Engineer: What is the target?

Analyst: A DUF6922 domain-containing protein from Bacteroidales, possibly just one domain of it. Its site is largely helical, with hydrophobic side chains bordered by charged ones and loops.

Engineer: The target sequence is: MTSDELNQFTKNLFWDADPDDLDLEKHKNYIVGRVLDYGEWNDWLFIRSYYGIEIIKDTATSIRSMFPKSLSFISVMTNTPEQQFRCFENVKKKVSNPFR

The starting binder, an 88-residue minibinder, is: SEEEFEEELMKYAKIAYKTRLKEVLEKGLDVEEFKNSFRNLFRDVLEDLLSSSKKKNEETKEKYKKMFEEFKKIMEEIEKEELKKRNS

Backbone model:
């Protein structure tokens, strides 16, 4: 990841990765998941602009785990019911509402 | 900007609500249960943004409270519009 690209994100957002090895295309699942769970509003706006909502939707629905708050947010922003996300069963096992 | 993010959130929440409300109406599902569930979903989104905010002050709390109240009014307007279409 270039210094310019890395500077778009909140500092230390990728604490367990080497920035020199991190790539917006190769590590899209990692980056999107980290932004959803730990990002700020500027991190969202950057990935929204860079990937576009369709790529974010496709990426987020395949993520195996995320915080419940992250699932709620991305469900709204991508207009995708929570049940269509791979992580739904682990996050909301007891939820019976098909529209949330 | 933070304002740009908030405008985007309101925009996509409106779209999501309208889309899902239309489906609920078409399938004859429980509209009141859906409305309550979506209201809670959006409230949870706003509360999580507040809890994650670096600016946890009374101004930020009041802003999110106003956004939630505004969204509830928007939900009522969208429902009126959709019901009107079904009666035509």
């Amino acid at each position: 990841m270039t210094s310019d690209e890395l500077n778009q994100f909140t500092k230390n957002l990728f604490w367990d990765a080497d920035p020199d090895d991190l790539d917006l295309e190769k590590h899209k699942n990692y980056i999107v998941g980290r932004v959803l769970d730990y990002g700020e509003w500027n991190d969202w706006l950057f990935i929204r602009s860079y990937y576009g909502i369709e790529i974010i939707k496709d990426t987020a629905t395949s993520i195996r785990s995320m915080f419940p708050k992250s699932l709620s947010f991305i469900s709204v922003m991508t207009n995708t019911p929570e049940q269509q996300f791979r992580c739904f069963e682990n996050v909301k096992k007891k939820v019976s509402n098909p529209f949330r | 900007s933070e304002e740009e993010f908030e405008e985007e959130l309101m925009k996509y929440a409106k779209i999501a609500y309208k889309t899902r409300l239309k489906e609920v109406l078409e399938k004859g599902l429980d509209v009141e249960e859906f409305k309550n569930s979506f209201r809670n979903l959006f409230r949870d989104v706003l509360e999580d943004l507040l809890s994650s905010s670096k600016k946890k002050n009374e101004e930020t709390k009041e802003k999110y409270k106003k956004m939630f109240e505004e969204f509830k009014k928007i939900m009522e307007e969208i429902e009126k519009e959709e019901l009107k279409k079904r009666n035509s």

Analyst: Its first two helices face the site. All structures and binding outcomes here are computed, not measured.

Engineer: The first step is I15->T/K27->E/D48->G. How does it stack up against the start?

Analyst: Ahead in predicted binding, so all three mutations carry forward. Binder D48 rests against target K69, which glycine hardly reaches. Binder position 15 only grazes target N79 either way, and 27 has no lasting contact. Binder V45 gains packing on target V76, perhaps reflecting a closer fit, but no single mutation can take the credit.

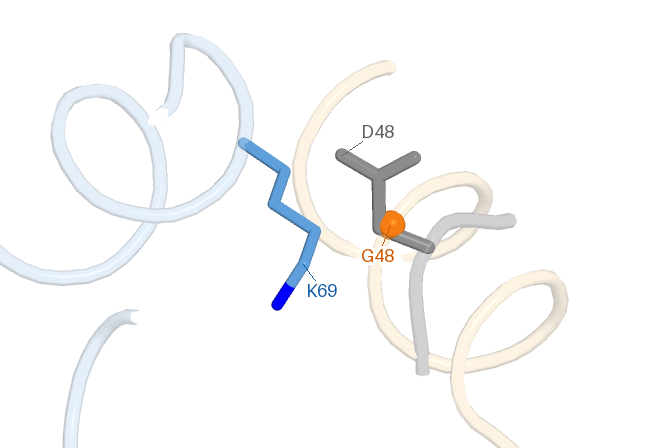
D48->G beside target K69, with the old side chain gray, the new one orange and target residues blue. Throughout, dashed lines are the polar contacts of just the one model drawn; only those that persist from model to model count as bonds in the text.

Engineer: Would L9->R/Y12->I likely compromise the binder's hold?

Analyst: Yes, severely, by prediction, and no reliable pose emerges. In the first helix, binder L9 lies at the edge of target F73 and M77, while Y12 hydrogen-bonds to target R48 and packs against it and M77. A charged arginine probably suits that greasy patch poorly, though the two effects are not separated.

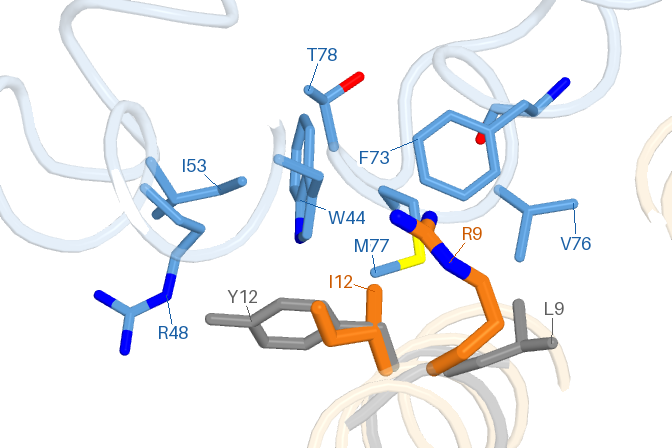
L9->R/Y12->I laid onto the earlier pose, near target R48, F73 and M77.

Engineer: Does L9->Y/E33->A help or hurt?

Analyst: It hurts predicted binding badly, again leaving no trustworthy pose. Binder E33, in the second helix, only brushes target N97 and F99. With position 9 changed in both setbacks, I suspect there is little room for a long or bulky side chain beside target F73 and M77.

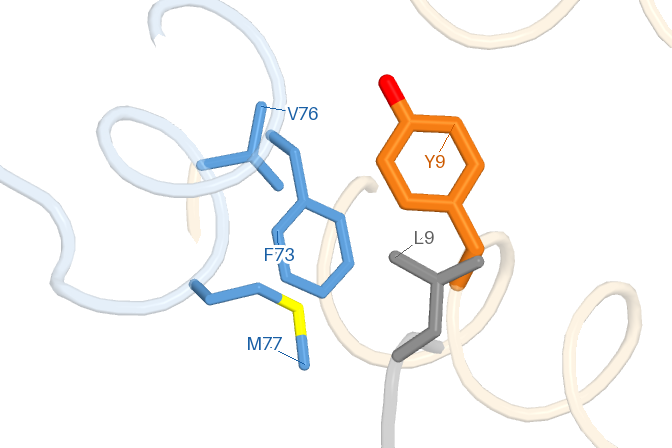
L9->Y with target F73, V76 and M77.

Engineer: Briefly: F5->L/V45->R and binding?

Analyst: Greatly impaired in the prediction, with no dependable pose. Binder F5 sits among target W41, W44, L45 and F73, and binder V45 lies against target S72, F73 and V76. Shrinking the first and putting a charge at the second could each disrupt this hydrophobic center.

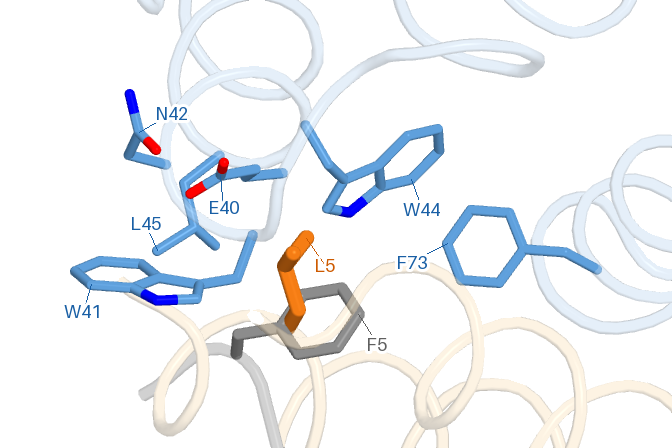
F5->L laid onto the earlier pose, among target W41, W44, L45 and F73.

Engineer: Would the binder bind better or worse after F5->L/E8->I/K54->R?

Analyst: Far worse, the prediction says. Leucine at 5 keeps only target W41. Binder E8 has a hydrogen bond to target W44 and a salt bridge with target R48, and isoleucine can make neither. In the binder's loop, arginine gives up K54's contact with target E40. Any of these losses could contribute.

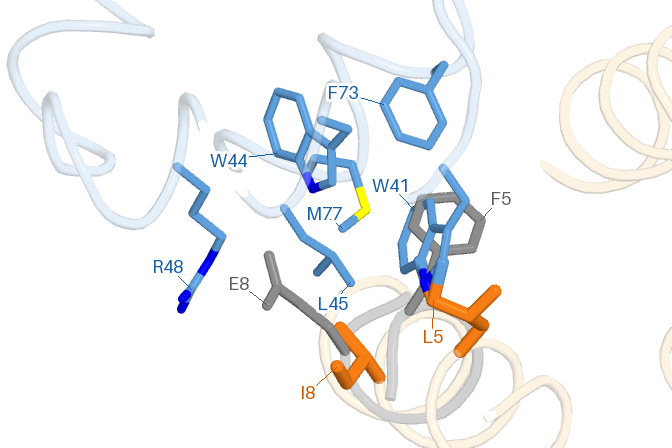
F5->L/E8->I with target W41, W44, L45, R48, F73 and M77.

Engineer: How does E2->N/F5->G/E33->I compare with the best design so far?

Analyst: Far behind in predicted binding, and in a different pose. Binder position 2 leaves target W41, and glycine at 5 holds none of the hydrophobic cluster. Binder I33 now lies on target N79, T80 and P81. Losing the phenylalanine ring plausibly frees the binder to settle elsewhere.

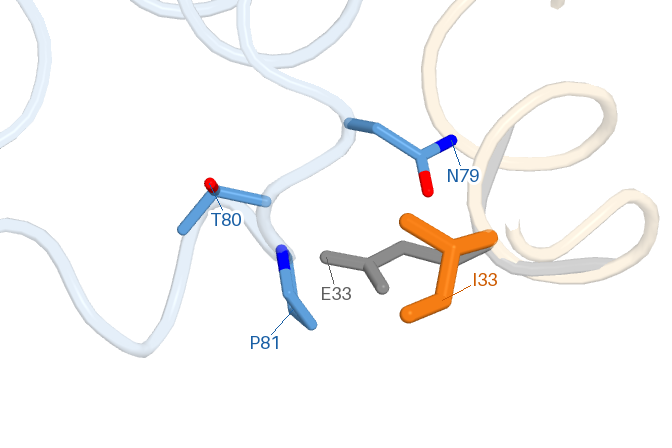
E33->I near target N79, T80 and P81, with the old binder laid onto the new pose.

Engineer: Is E2->W/Y12->F/S37->T likely to weaken the hold?

Analyst: Yes, a large weakening is predicted. Binder W2 packs on target W41, as glutamate does. Binder F12 still contacts target R48 and M77 but lacks the hydroxyl that bonds to R48, and binder T37 drops serine's hydrogen bond to target N97. Packing on target L45 and F99 also falls away. The contacts do not single out a cause.

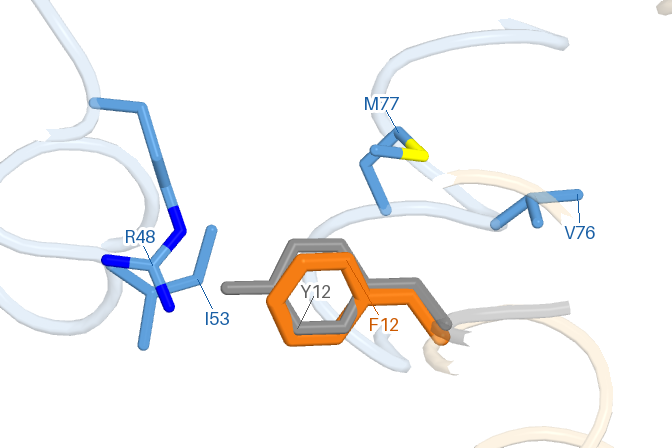
Y12->F with target R48, V76 and M77.

Engineer: And Y12->A/V24->A, help or harm?

Analyst: It helps predicted binding and becomes the best design so far, so both mutations carry forward. Binder A12 gives up target R48 and nestles against V76 and M77, while binder A24 lets go of target F99. Binder L9 now packs on target M77, L49 reaches target F73, and R20 regains a hydrogen bond to target S75.

Removing bulk may let the helices seat better. The bonds from binder Y12 to target R48 and binder S37 to target N97 both disappear, so neither seems essential.

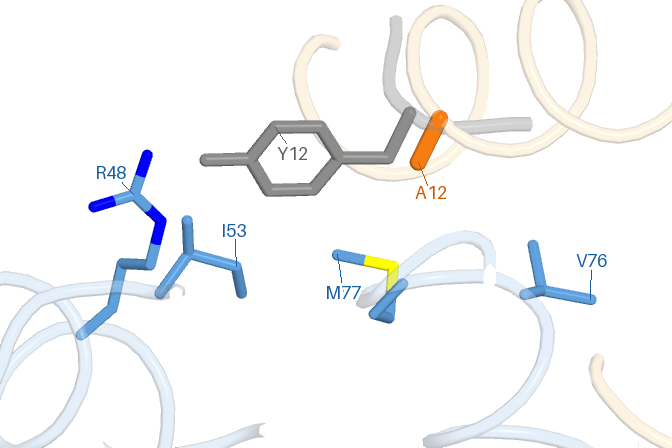
Y12->A with target R48, V76 and M77.

Engineer: In brief, what does E2->Y/A12->S/L41->F do to binding?

Analyst: It sharply impairs predicted binding, and the pose shifts. Binder Y2 adds target N42 and L45 to its W41 contact, and S12 keeps alanine's partners. Binder L41 lies on target S72, V76 and R100, whereas phenylalanine trades R100 for F73 and F99. Meanwhile, hydrogen bonds from binder E8 to target W44 and binder T19 to target N79 break. The larger rings may push the binder out of place.

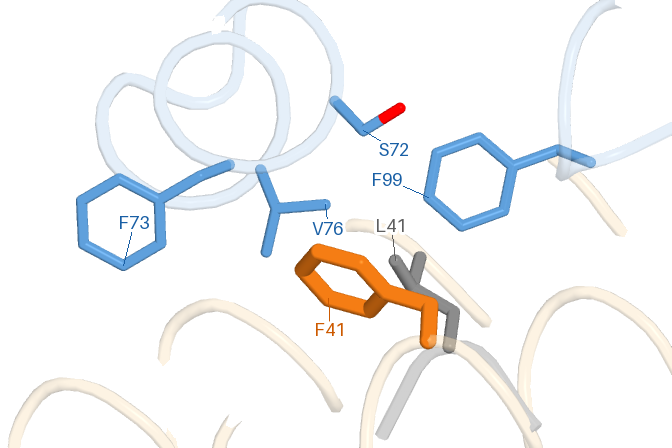
L41->F near target S72, F73, V76 and F99, with the old binder laid onto the new pose.

Engineer: Is binding better or worse with E8->Y/G48->D?

Analyst: Much worse, as modelled. Binder Y8 keeps glutamate's packing and hydrogen-bonds to target R48, but loses the salt bridge there and the bond to target W44. Binder D48 returns to target K69, while binder L49 leaves target F73. Both losing the charge at 8 and undoing the glycine could matter.

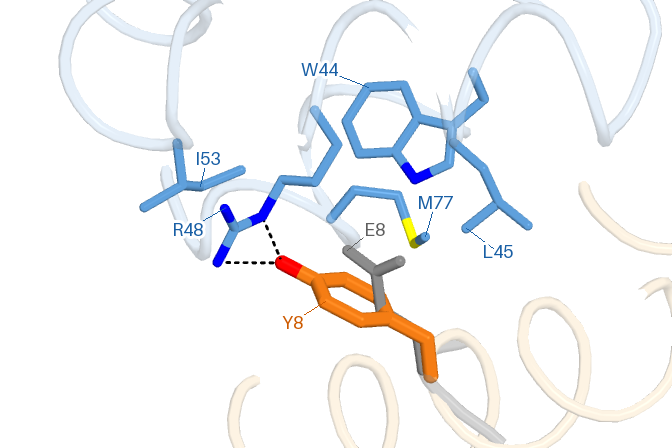
E8->Y with target W44, R48 and M77.

Engineer: Where does E6->A/K54->P/I78->V stand against the best design so far?

Analyst: Roughly level in predicted binding, so it is not kept. Binder positions 6 and 78, in the first and third helices, have no lasting target contact before or after. Proline at 54 rests on target E40 as lysine does, suggesting that this loop position needs no positive charge.

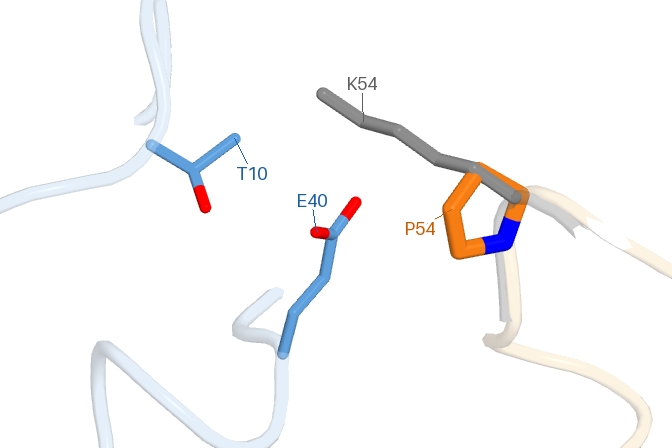
K54->P with target T10 and E40.

Engineer: Would A16->T/R20->E/L49->A compromise the hold?

Analyst: Yes, it is predicted to loosen. Binder A16 only skims target V76 and N79, while threonine packs on both and bonds to the V76 backbone. However, binder E20 trades arginine's hydrogen bonds with target S75 for a salt bridge with target R100, which binder D44 loses. Binder A49 no longer reaches target F73. The gains apparently do not cover the losses.

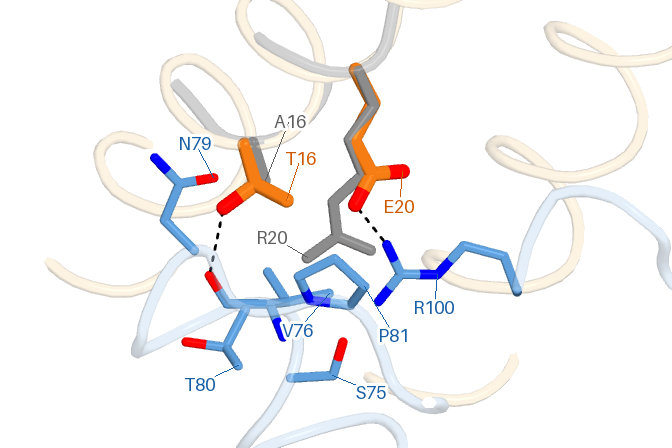
A16->T/R20->E with target S75, V76, N79 and R100.

Engineer: Does L9->I/E33->I help or hurt?

Analyst: Neither, by prediction, so the best design so far stays. Binder I9 adds target F73 to leucine's M77 contact, and binder I33 finds target F99 where glutamate has no steady partner. Position 9 seems to accept a similarly sized hydrophobic residue. The tolerance of I33 also hints that it is not what upsets the earlier variant with glycine at 5.

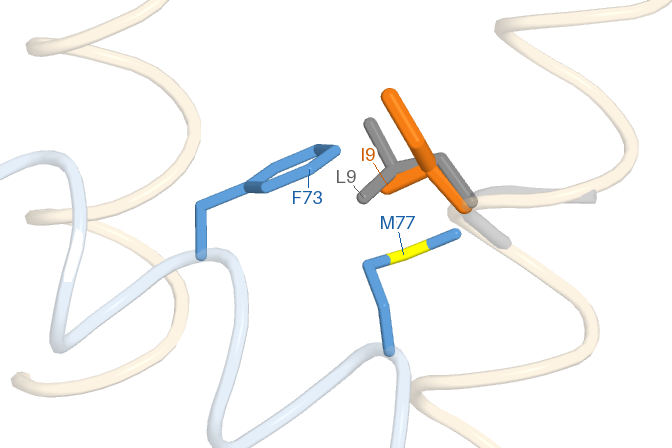
L9->I with target F73 and M77.

Engineer: Briefly: A16->S/R20->D/D44->E and binding?

Analyst: Impaired, according to the prediction. Binder S16 gains hydrogen bonds to target N79 and the V76 backbone. Binder E44 keeps the salt bridge to target R100 and adds target S72 and K92. But binder D20 loses arginine's bonds to target S75, and binder A12 slips off target V76. Both losses recur from the earlier step with an acid at 20, though that step also changes position 16.

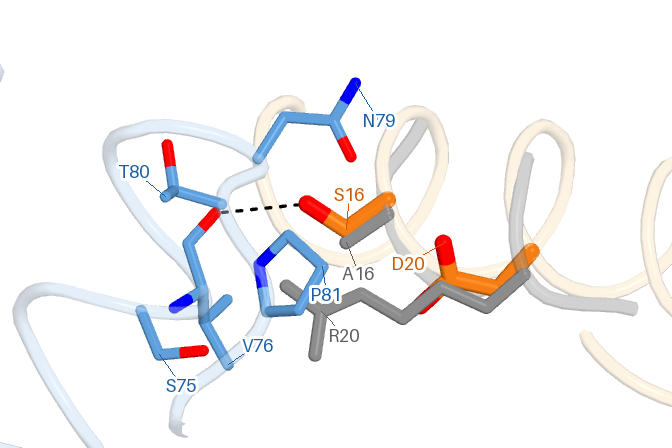
A16->S/R20->D with target S75, V76 and N79.

Engineer: Would it bind better or worse after K54->P/R86->A?

Analyst: Neither; predicted binding is similar, and the mutations are not kept. Proline again preserves the contact with target E40, and binder position 86, in the third helix, has no steady contact either way. Binder D44's salt bridge with target R100 vanishes without evident cost, so it may be dispensable.

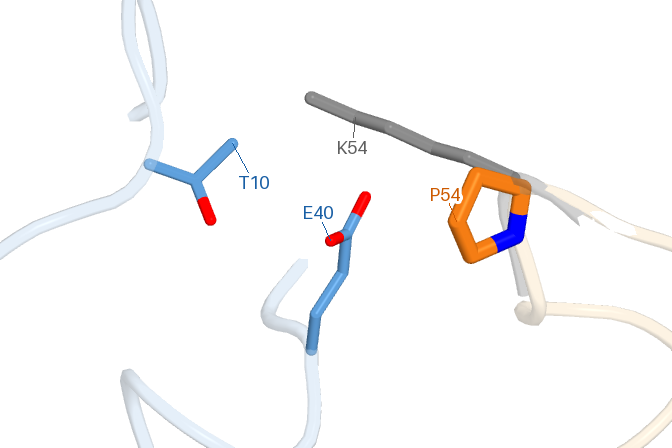
K54->P with target T10 and E40.

Engineer: How does S1->L/G48->Y stack up against the best design so far?

Analyst: Behind it in predicted binding. Binder position 1 only grazes the target before and after. Where glycine hardly meets target K69, tyrosine packs on target L36, K69, S70 and F73 and bonds to the L36 backbone. Binder E47 gains a salt bridge to target K69, while binder S52 loses its hydrogen bond there. The added contacts do not explain the decline, though crowding is possible.

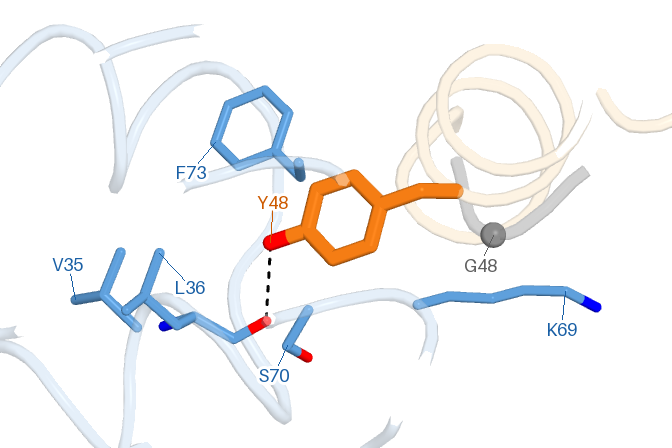
G48->Y with target L36, K69, S70 and F73.

Engineer: Which design is best overall?

Analyst: The one carrying Y12->A/I15->T/V24->A/K27->E/D48->G, predicted to bind far better than the start, with a confidently modelled interface.

Its sequence is: SEEEFEEELMKAAKTAYKTRLKEALEEGLDVEEFKNSFRNLFRDVLEGLLSSSKKKNEETKEKYKKMFEEFKKIMEEIEKEELKKRNS

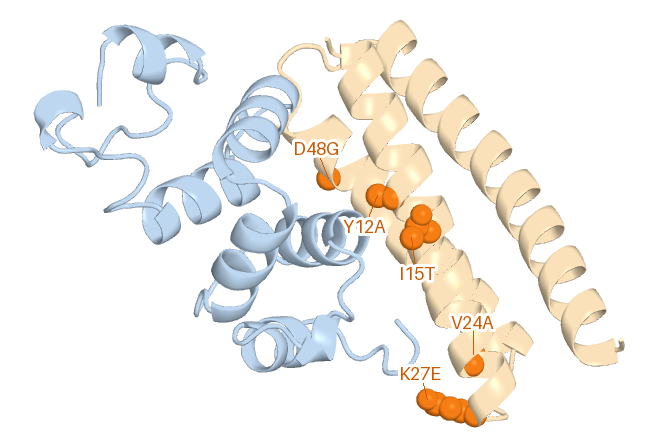
The final complex, with the target pale blue, the binder pale orange and side chains that differ from the start as orange spheres.

Engineer: What does this target want from a binder?

Analyst: The predictions favor a hydrophobic center: binder F5 among target W41, W44, L45 and F73, with aliphatic binder residues at 9, 41, 45 and 49 covering target F73, V76 and M77. Around it, they favor binder E8 pairing with target W44 and R48, and binder R20 bonding to target S75. They also favor small residues, with alanine at binder position 12 and glycine at 48.

They disfavor shrinking binder F5, removing the charge at 8, arginine at 9 or 45, aromatic rings at 9, 41 or 48, and acids at 20. These are inferences, since every step combines mutations. Throughout, preserving the central fit appears to matter more for predicted binding than adding contacts.